# Mutations in an antibody Fv modelled against a DXP reductoisomerase C-terminal domain-containing protein

The starting Fv sat with its VH loops across an acidic helix end and adjoining loop of the target, a DXP reductoisomerase C-terminal domain-containing protein.

Target: MRLAKEAGSSGCCLPAVYNAANEECVAAFVAGRLPFLGMVETLERVLDEAPDFDEPGTVEDVLAAETWARSHAQRIIGEGA

Starting design: VH: QVQLVQSGAEVKKPGASVKVSCKASGYTFTLLHIHWVRQAPGQGLEWIGKINLLLNKTHFNQKFEDRATLTVDRSTSTVYMELSSLRSEDTAVYYCAKESGFGLKYWGQGTTVTVSS VL: DIQMTQSPSSLSASVGDRVTITCRTSGNVDNELAWYQQKPGKAPKLLIYNADTLEDAVPSRFSGSGSGTDYTLTISSLQPEDFATYYCQHTLGSISTFGGGTKVEIK

Computed backbone of the complex, before any changes:
Amino acid sequence: MRLAKEAGSSGCCLPAVYNAANEECVAAFVAGRLPFLGMVETLERVLDEAPDFDEPGTVEDVLAAETWARSHAQRIIGEGA
Amino acid sequence: QVQLVQSGAEVKKPGASVKVSCKASGYTFTLLHIHWVRQAPGQGLEWIGKINLLLNKTHFNQKFEDRATLTVDRSTSTVYMELSSLRSEDTAVYYCAKESGFGLKYWGQGTTVTVSS
Amino acid sequence: DIQMTQSPSSLSASVGDRVTITCRTSGNVDNELAWYQQKPGKAPKLLIYNADTLEDAVPSRFSGSGSGTDYTLTISSLQPEDFATYYCQHTLGSISTFGGGTKVEIK
Repeated sequence: MRLAKEAGSSGCCLPAVYNAANEECVAAFVAGRLPFLGMVETLERVLDEAPDFDEPGTVEDVLAAETWARSHAQRIIGEGA
Repeated sequence: QVQLVQSGAEVKKPGASVKVSCKASGYTFTLLHIHWVRQAPGQGLEWIGKINLLLNKTHFNQKFEDRATLTVDRSTSTVYMELSSLRSEDTAVYYCAKESGFGLKYWGQGTTVTVSS
Repeated sequence: DIQMTQSPSSLSASVGDRVTITCRTSGNVDNELAWYQQKPGKAPKLLIYNADTLEDAVPSRFSGSGSGTDYTLTISSLQPEDFATYYCQHTLGSISTFGGGTKVEIK
């Protein structure tokens, strides 16, 4: 109960969204496909365009949010390429 | 349970402005986006815009960019939509709606705005 | 802005019929598409989101399908309470658009 309660109470999908998108930005930056200022712009757009993820009750909910965030970040990065 | 309660009906003259309120109540941890949608008599749904409450960032249908404003009063959990330079074709029911995931799950009761000379 | 073309604009069907409504988008919306039911004098009700995910308490006779630019709402066995207007909406990115609606009339 303790771990599930803390995950549900924290509303943790937004941190997961941010971290997943940031990993995509770092990969693109290292590969030379995205400048440093482009990383900040991409992360802001991901948070702005993210759906309102309700409190997650399961690992699947968090994984779905991360999957969305990675795909969406890749789309935004591809627009700038 | 999330509830969205809107202000009452408005009658306005052409050229005036209207400001419709949408008060959120019920318990939610994440109120990220509030959308505004209107429906003219006998017509379909028309998306006006949205406000991201985390980033305090607004987006509008291009049709409304020059006339619409979305603001929030966090102390009262109330979002406002103001539409200026009103015309007769702005006569409609105006809804606020909140996302839940990838859809607009929670809707206000609607506010009828009538613009007549 | 992505344009939404919904068809048909209206249809009549009998109880028990299979009803299909389509929504075409001018650009790929990456399955970020929702379907709504609206009855006269009421706010719209969310039926389906993410193209194919059924909202809680929505009867299983409703289903969504499609990808890219072509999306479909299906009612497998039309019921009298399904008389309503149906709208699609894309939710990709920062701008959203509704389709023109489909009025479903029960014969």

Numbering is sequential along each chain, and residues without a VH or VL label are the target's. CDR-H2 surrounded Asp48, CDR-H1 and CDR-H3 converged on Asp52, and VL reached the helical residues Trp68 and Arg75. All structures, and all gains, losses and neutral effects, were computed rather than measured. Each trial modified the best design so far, called the reference.

## 1. VH H33G/L55P/H59M/F102G

VH His33 had hydrogen-bonded to Asp48 and Asp52, VH Leu55 and VH His59 had touched Asp48, and VH Phe102 had contacted Pro51, Phe53 and Trp68. Predicted affinity fell sharply. The complex could not be modelled reliably, perhaps because several anchors vanished together.

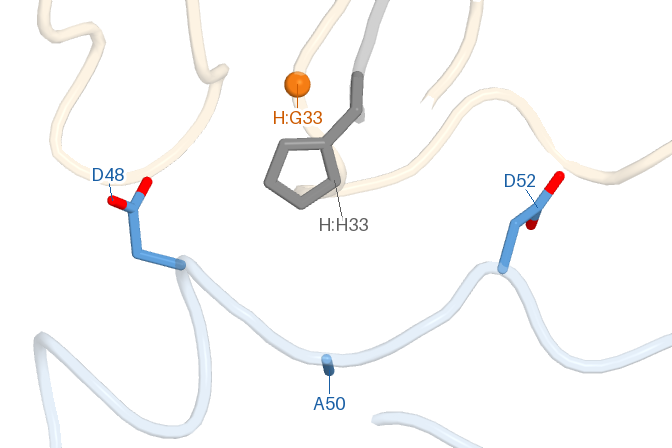
VH H33G near Asp48 and Asp52, with the old side chain gray, the new orange and target residues blue. Each close-up shows one of several predicted models, with close polar atoms joined by dashes; some don't hold up in repeat predictions, and the text doesn't count them.

## 2. VH L55E/K57R/G101K and VL L92Y

Originally, VH Leu55 touched Leu47 and Asp48, VH Lys57 paired with Asp48, VH Gly101 bonded to the Asp52 backbone, and VL Leu92 met Arg75. The predicted effect was negative. VH Lys101 gained a salt bridge to Asp61 and VL Tyr92 a hydrogen bond to Arg75, but VH Glu55 disengaged and VH Arg57 formed no salt bridge. Losses around Asp48 may have outweighed the gains.

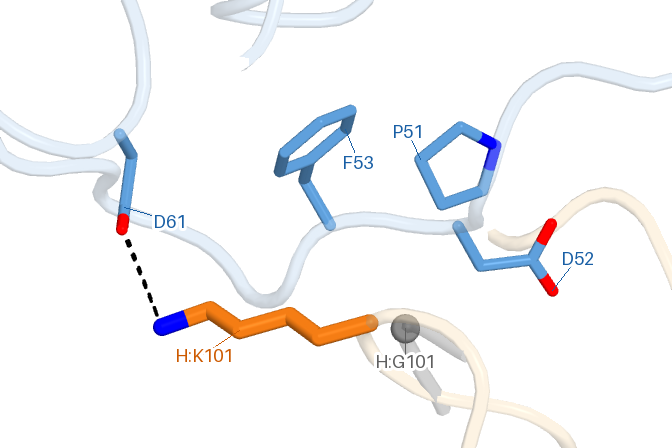
VH G101K near Asp52, Phe53 and Asp61.

## 3. VH L32R

In CDR-H1, VH Leu32 had rested against Asp52. Arginine was predicted to be neutral. It additionally reached Leu14, Asp54 and the Pro51 backbone, but VH His33 lost its hydrogen bonds to Asp52, possibly cancelling the benefit.

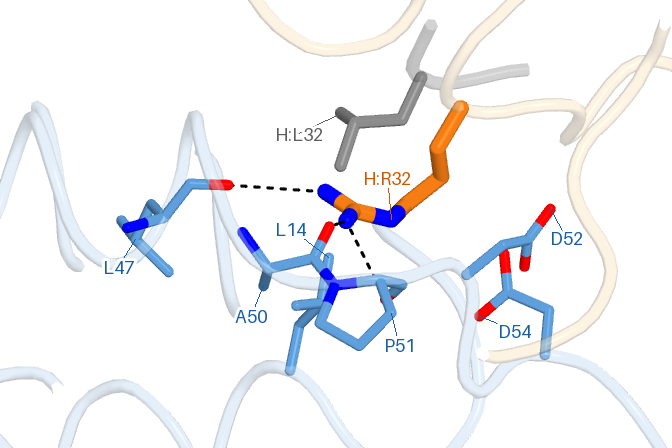
VH L32R near Leu14, Pro51, Asp52 and Asp54.

## 4. VH N52M

VH Asn52, in CDR-H2, had hydrogen-bonded to the Asp48 side chain and the Leu47 and Asp48 backbone. Predicted affinity fell. Methionine merely lay against Asp48, and VH His33 also lost hydrogen bonds, suggesting that a compact amide suits this helix end.

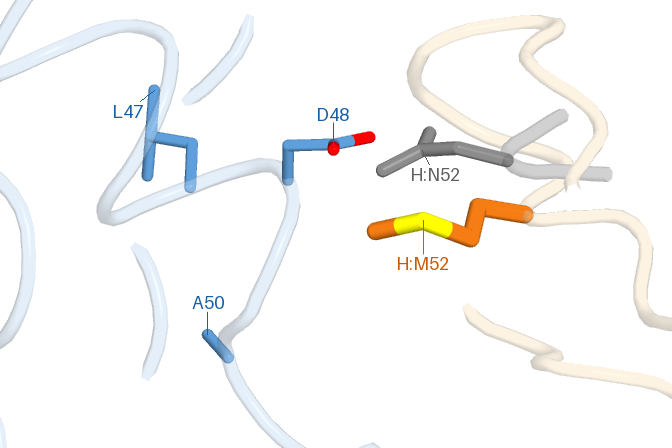
VH N52M near Leu47, Asp48 and Ala50.

## 5. VH T30A/N52D/L55A/F102Y

VH Thr30 had no persistent contact, whereas VH Asn52 and VH Leu55 engaged Leu47 and Asp48, and VH Phe102 met Pro51, Phe53 and Trp68. The combination was predicted to be strongly deleterious. No dependable placement emerged; repulsion between VH Asp52 and target Asp48 is one untested explanation.

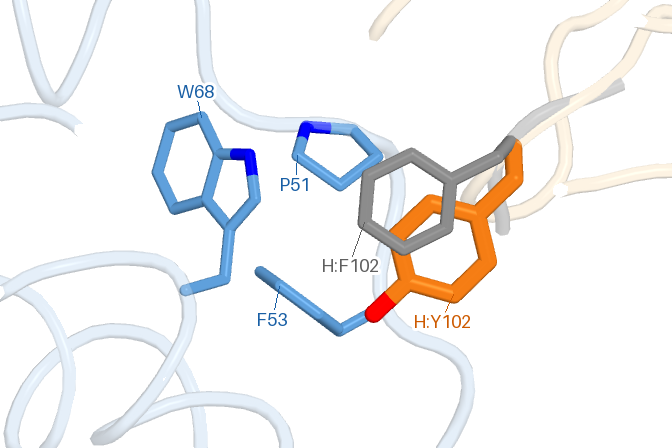
VH F102Y overlaid on the reference pose, near Pro51, Phe53 and Trp68.

## 6. VH K57L/H59K/S100K/G101N

VH Lys57 and VH His59 had held Asp48, while VH Ser100 bonded to Asp54 and VH Gly101 to Asp52. Predicted affinity was essentially unchanged. VH Lys59 took over the Asp48 salt bridge and VH Asn101 bonded to Asp54, so neighbouring positions apparently traded roles.

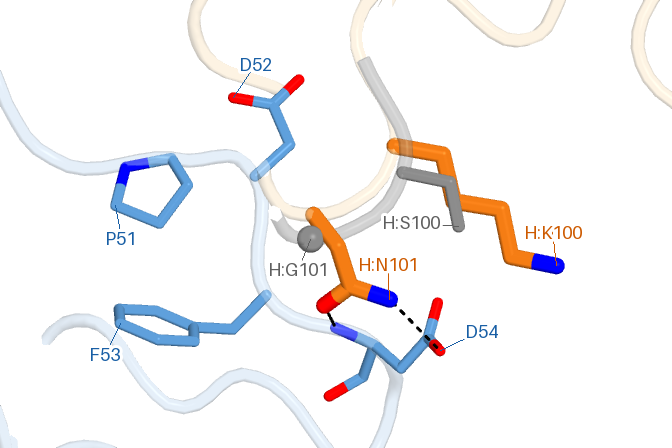
VH S100K/G101N near Asp52, Phe53 and Asp54.

## 7. VH H33N

VH His33 had linked Asp52 and the Asp48 backbone. The predicted effect was neutral. Asparagine retained only the Asp52 contacts, which may therefore be the more important ones.

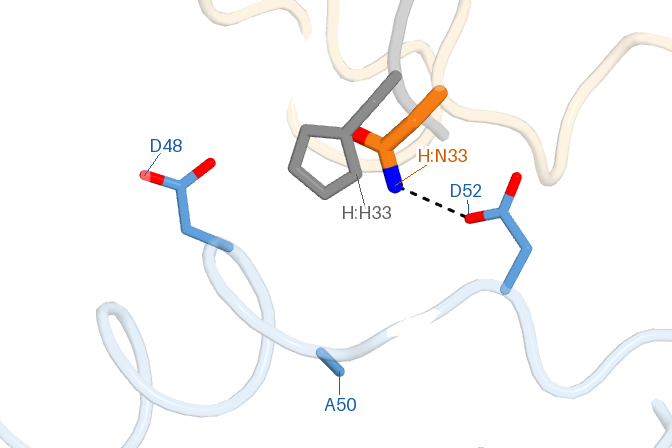
VH H33N near Asp48, Ala50 and Asp52.

## 8. VH L32R/N52H/E99I and VL G93H

VH Leu32 and VH Glu99 had contacted Asp52, VH Asn52 had bonded to Leu47 and Asp48, and VL Gly93 had grazed Glu49. These mutations were predicted to be deleterious. VH Arg32 paired with Asp52, but VH His52 made no hydrogen bond to Asp48, and VH Ile99 and VH His33 made none to Asp52. The thinner polar network was a plausible cause.

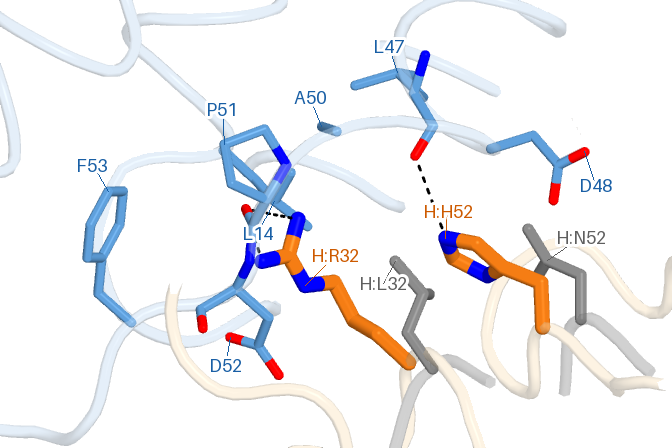
VH L32R/N52H near Leu14, Leu47, Asp48 and Asp52.

## 9. VH L55H

VH Leu55, in CDR-H2, had covered Leu47 and Asp48. Predicted affinity held steady. Histidine only brushed Glu6 and Asp48, although new Asp54 contacts from VH Lys105 and VH Tyr106 may have compensated.

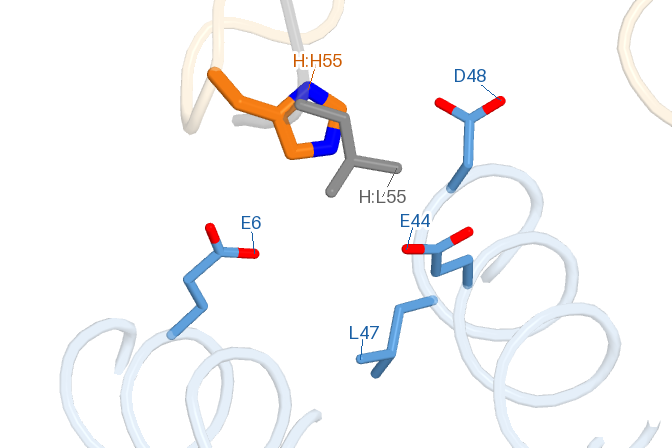
VH L55H near Glu6, Leu47 and Asp48.

## 10. VH G101A

In CDR-H3, VH Gly101 had formed a backbone-to-backbone hydrogen bond with Asp52. Alanine was predicted to be neutral. The bond persisted, and the methyl group was apparently tolerated without reaching anything new.

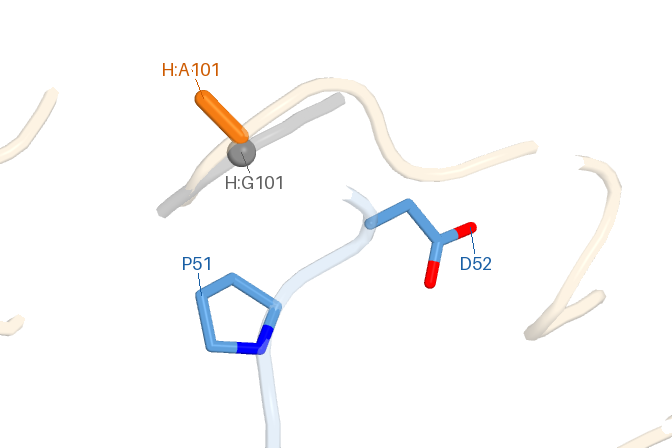
VH G101A near Pro51 and Asp52.

## 11. VH L55F

Phenylalanine replaced VH Leu55, which had lain against Leu47 and Asp48. Predicted affinity rose, and this variant became the reference. The ring kept both contacts and added Glu6, while VH Lys105 and VH Tyr106 engaged Asp54. Those Asp54 contacts had also accompanied histidine, so fuller packing was the likelier explanation.

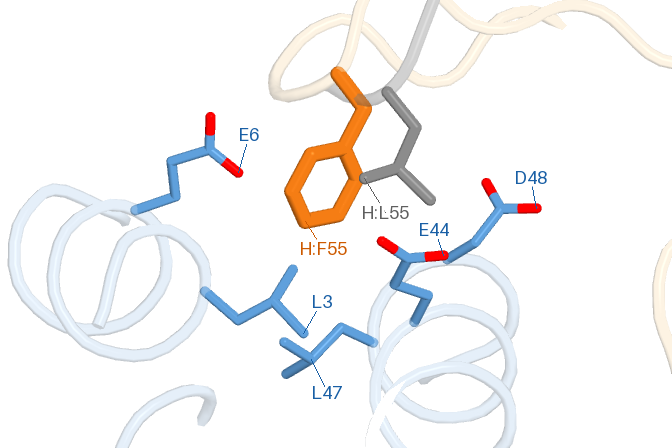
VH L55F near Glu6, Leu47 and Asp48.

## 12. VH T28S/F102I/Y106K and VL G93R

VH Phe102 had contacted Pro51, Phe53 and Trp68, and VH Tyr106 had bonded to Asp54; VH Thr28 and VL Gly93 were peripheral. The predicted effect was strongly negative. The binding geometry became uncertain, conceivably through loss of the CDR-H3 aromatic rings.

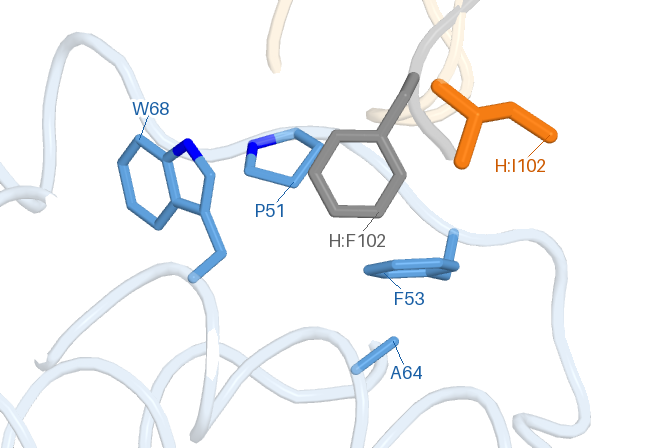
VH F102I overlaid on the reference pose, near Pro51, Phe53 and Trp68.

## 13. VL D30Y

In the reference, VL Asp30 of CDR-L1 formed a salt bridge with Arg75. Tyrosine was predicted to be beneficial and was carried forward. It settled against Arg75, while VL Leu92 lost its packing there. A broad ring may suit this arginine better than an ion pair competing with water.

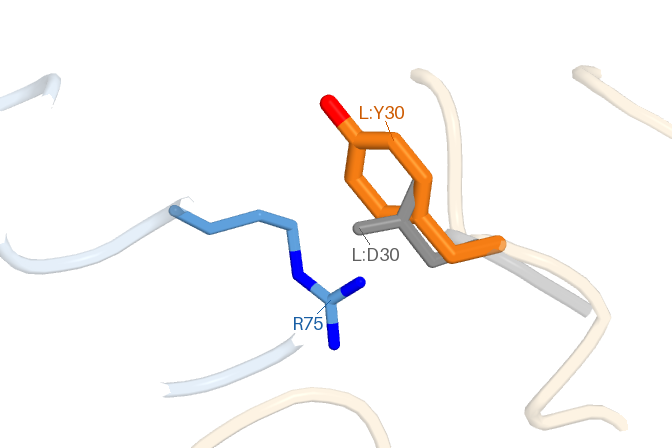
VL D30Y beside Arg75.

## 14. VH E99N

VH Glu99, in CDR-H3, had hydrogen-bonded to the Asp52 backbone despite their like charges. With asparagine, predicted affinity fell. Contact remained and VH Lys98 regained a salt bridge to Asp52, but losing the backbone bond apparently cost more than relieving the repulsion returned.

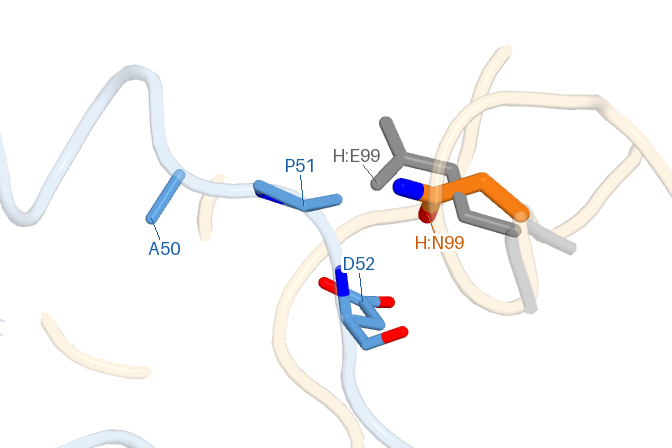
VH E99N near Ala50, Pro51 and Asp52.

## 15. VH E99N/S100N/G101W and VL L92Y

VH Glu99 and VH Gly101 had bonded to the Asp52 backbone and VH Ser100 to Asp54, while VL Leu92 skimmed His72 and Arg75. The predicted effect was positive, and all four mutations entered the reference.

VH Trp101 kept the backbone bond and spread over Phe53, Ala64 and Ala65. VH Asn100 bonded to both backbone and side chain of Asp54, and VL Tyr92 met His72 and bonded to Arg75. Because VH E99N alone had been unfavorable, the others probably supplied the gain, though none was isolated.

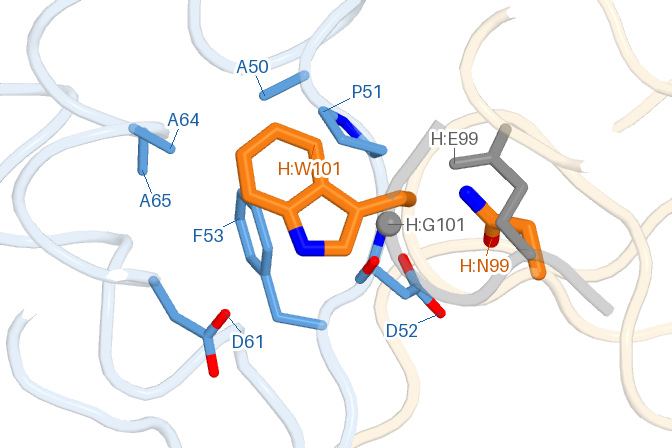
VH E99N/G101W near Asp52, Phe53, Ala64 and Ala65.

## 16. VL E32Y

VL Glu32, in CDR-L1, had hydrogen-bonded to Trp68 and formed a salt bridge with Arg75. The mutation was predicted to be deleterious. Tyrosine bonded to Trp68, His72 and Arg75, yet these contacts seemingly could not replace the charge pairing.

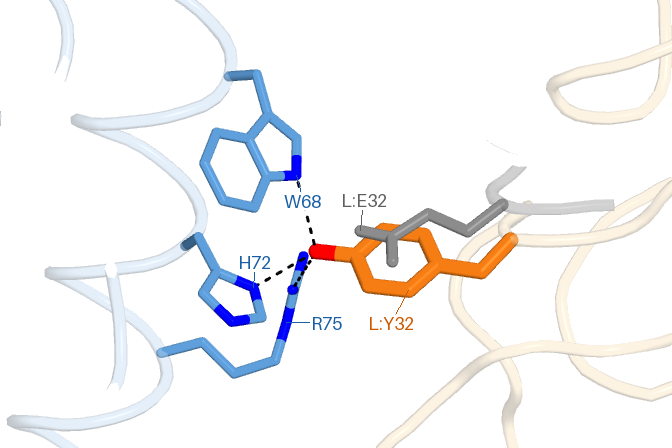
VL E32Y near Trp68, His72 and Arg75.

## 17. VH L32N/W101G and VL E32Y/I95S

VH Leu32 had touched Asp52, VH Trp101 had covered Phe53, Ala64 and Ala65, and VL Glu32 had held Trp68 and Arg75; VL Ile95 lacked a stable partner. Predicted affinity fell steeply. VH Gly101 only grazed Pro51 and Asp52, and the Arg75 salt bridge disappeared again. Lost hydrophobic cover probably compounded the cost of VL E32Y, although the other mutations may have contributed.

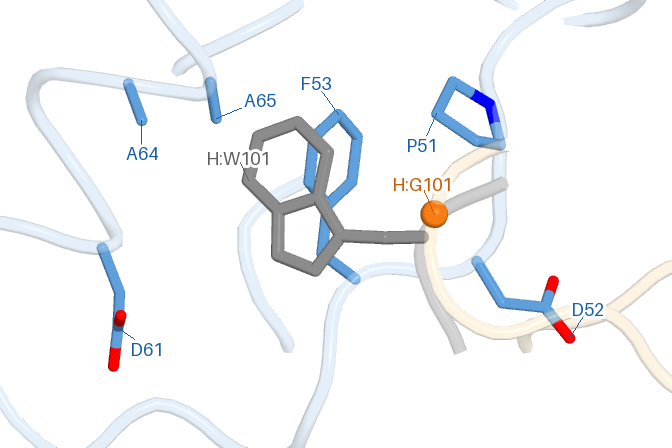
VH W101G near Asp52, Phe53, Ala64 and Ala65.

## 18. VH L32R

Arginine again replaced VH Leu32, which still rested against Asp52. The predicted effect was neutral, and the reference stood. Arginine kept that contact and paired with Glu55, a gain perhaps offset by the cost of shedding water.

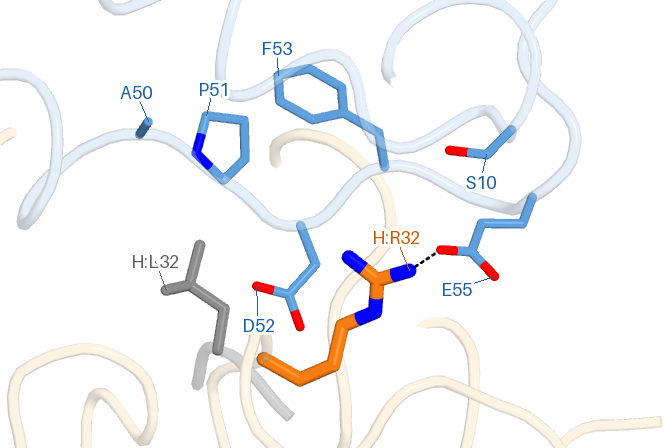
VH L32R near Asp52 and Glu55.

## Final design and predicted preferences

The best design came from trial 15 and carried VH L55F/E99N/S100N/G101W and VL D30Y/L92Y. Its predicted affinity was far above that of the start, and its interface was modelled with confidence.

Final design: VH: QVQLVQSGAEVKKPGASVKVSCKASGYTFTLLHIHWVRQAPGQGLEWIGKINLLFNKTHFNQKFEDRATLTVDRSTSTVYMELSSLRSEDTAVYYCAKNNWFGLKYWGQGTTVTVSS VL: DIQMTQSPSSLSASVGDRVTITCRTSGNVYNELAWYQQKPGKAPKLLIYNADTLEDAVPSRFSGSGSGTDYTLTISSLQPEDFATYYCQHTYGSISTFGGGTKVEIK

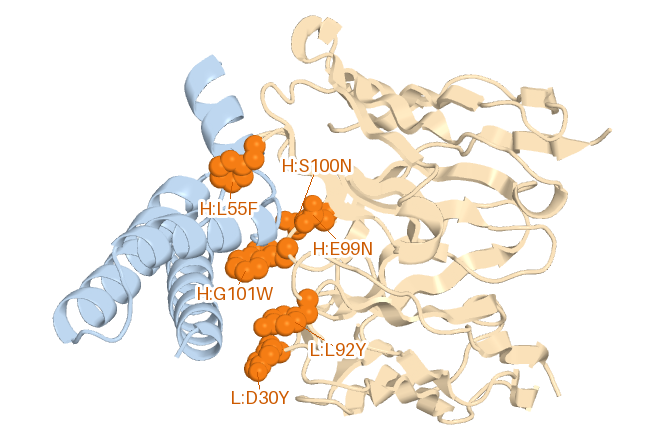
The final complex, with the target pale blue, the binder pale orange and mutated side chains as orange spheres.

The predictions favored hydrogen-bond donors and lysines around the target's aspartates: VH Asn52, VH Lys57 and VH His59 at Asp48; VH His33 (or asparagine) and VH Lys98 at Asp52; and VH Asn100, VH Lys105 and VH Tyr106 at Asp54. Around this polar core they favored aromatic rings: VH Phe55 at Leu47, VH Trp101 at Phe53, VH Phe102 at Pro51 and Trp68, and VL Tyr30 and VL Tyr92 at Arg75, with VL Glu32 supplying the countercharge.

They argued against replacing VH Asn52 or exchanging VL Glu32 for tyrosine. Every variant lacking VH Phe102 fared far worse, although that position was never changed alone. Extra positive charge at VH position 32 brought no predicted benefit, despite the acidic surface.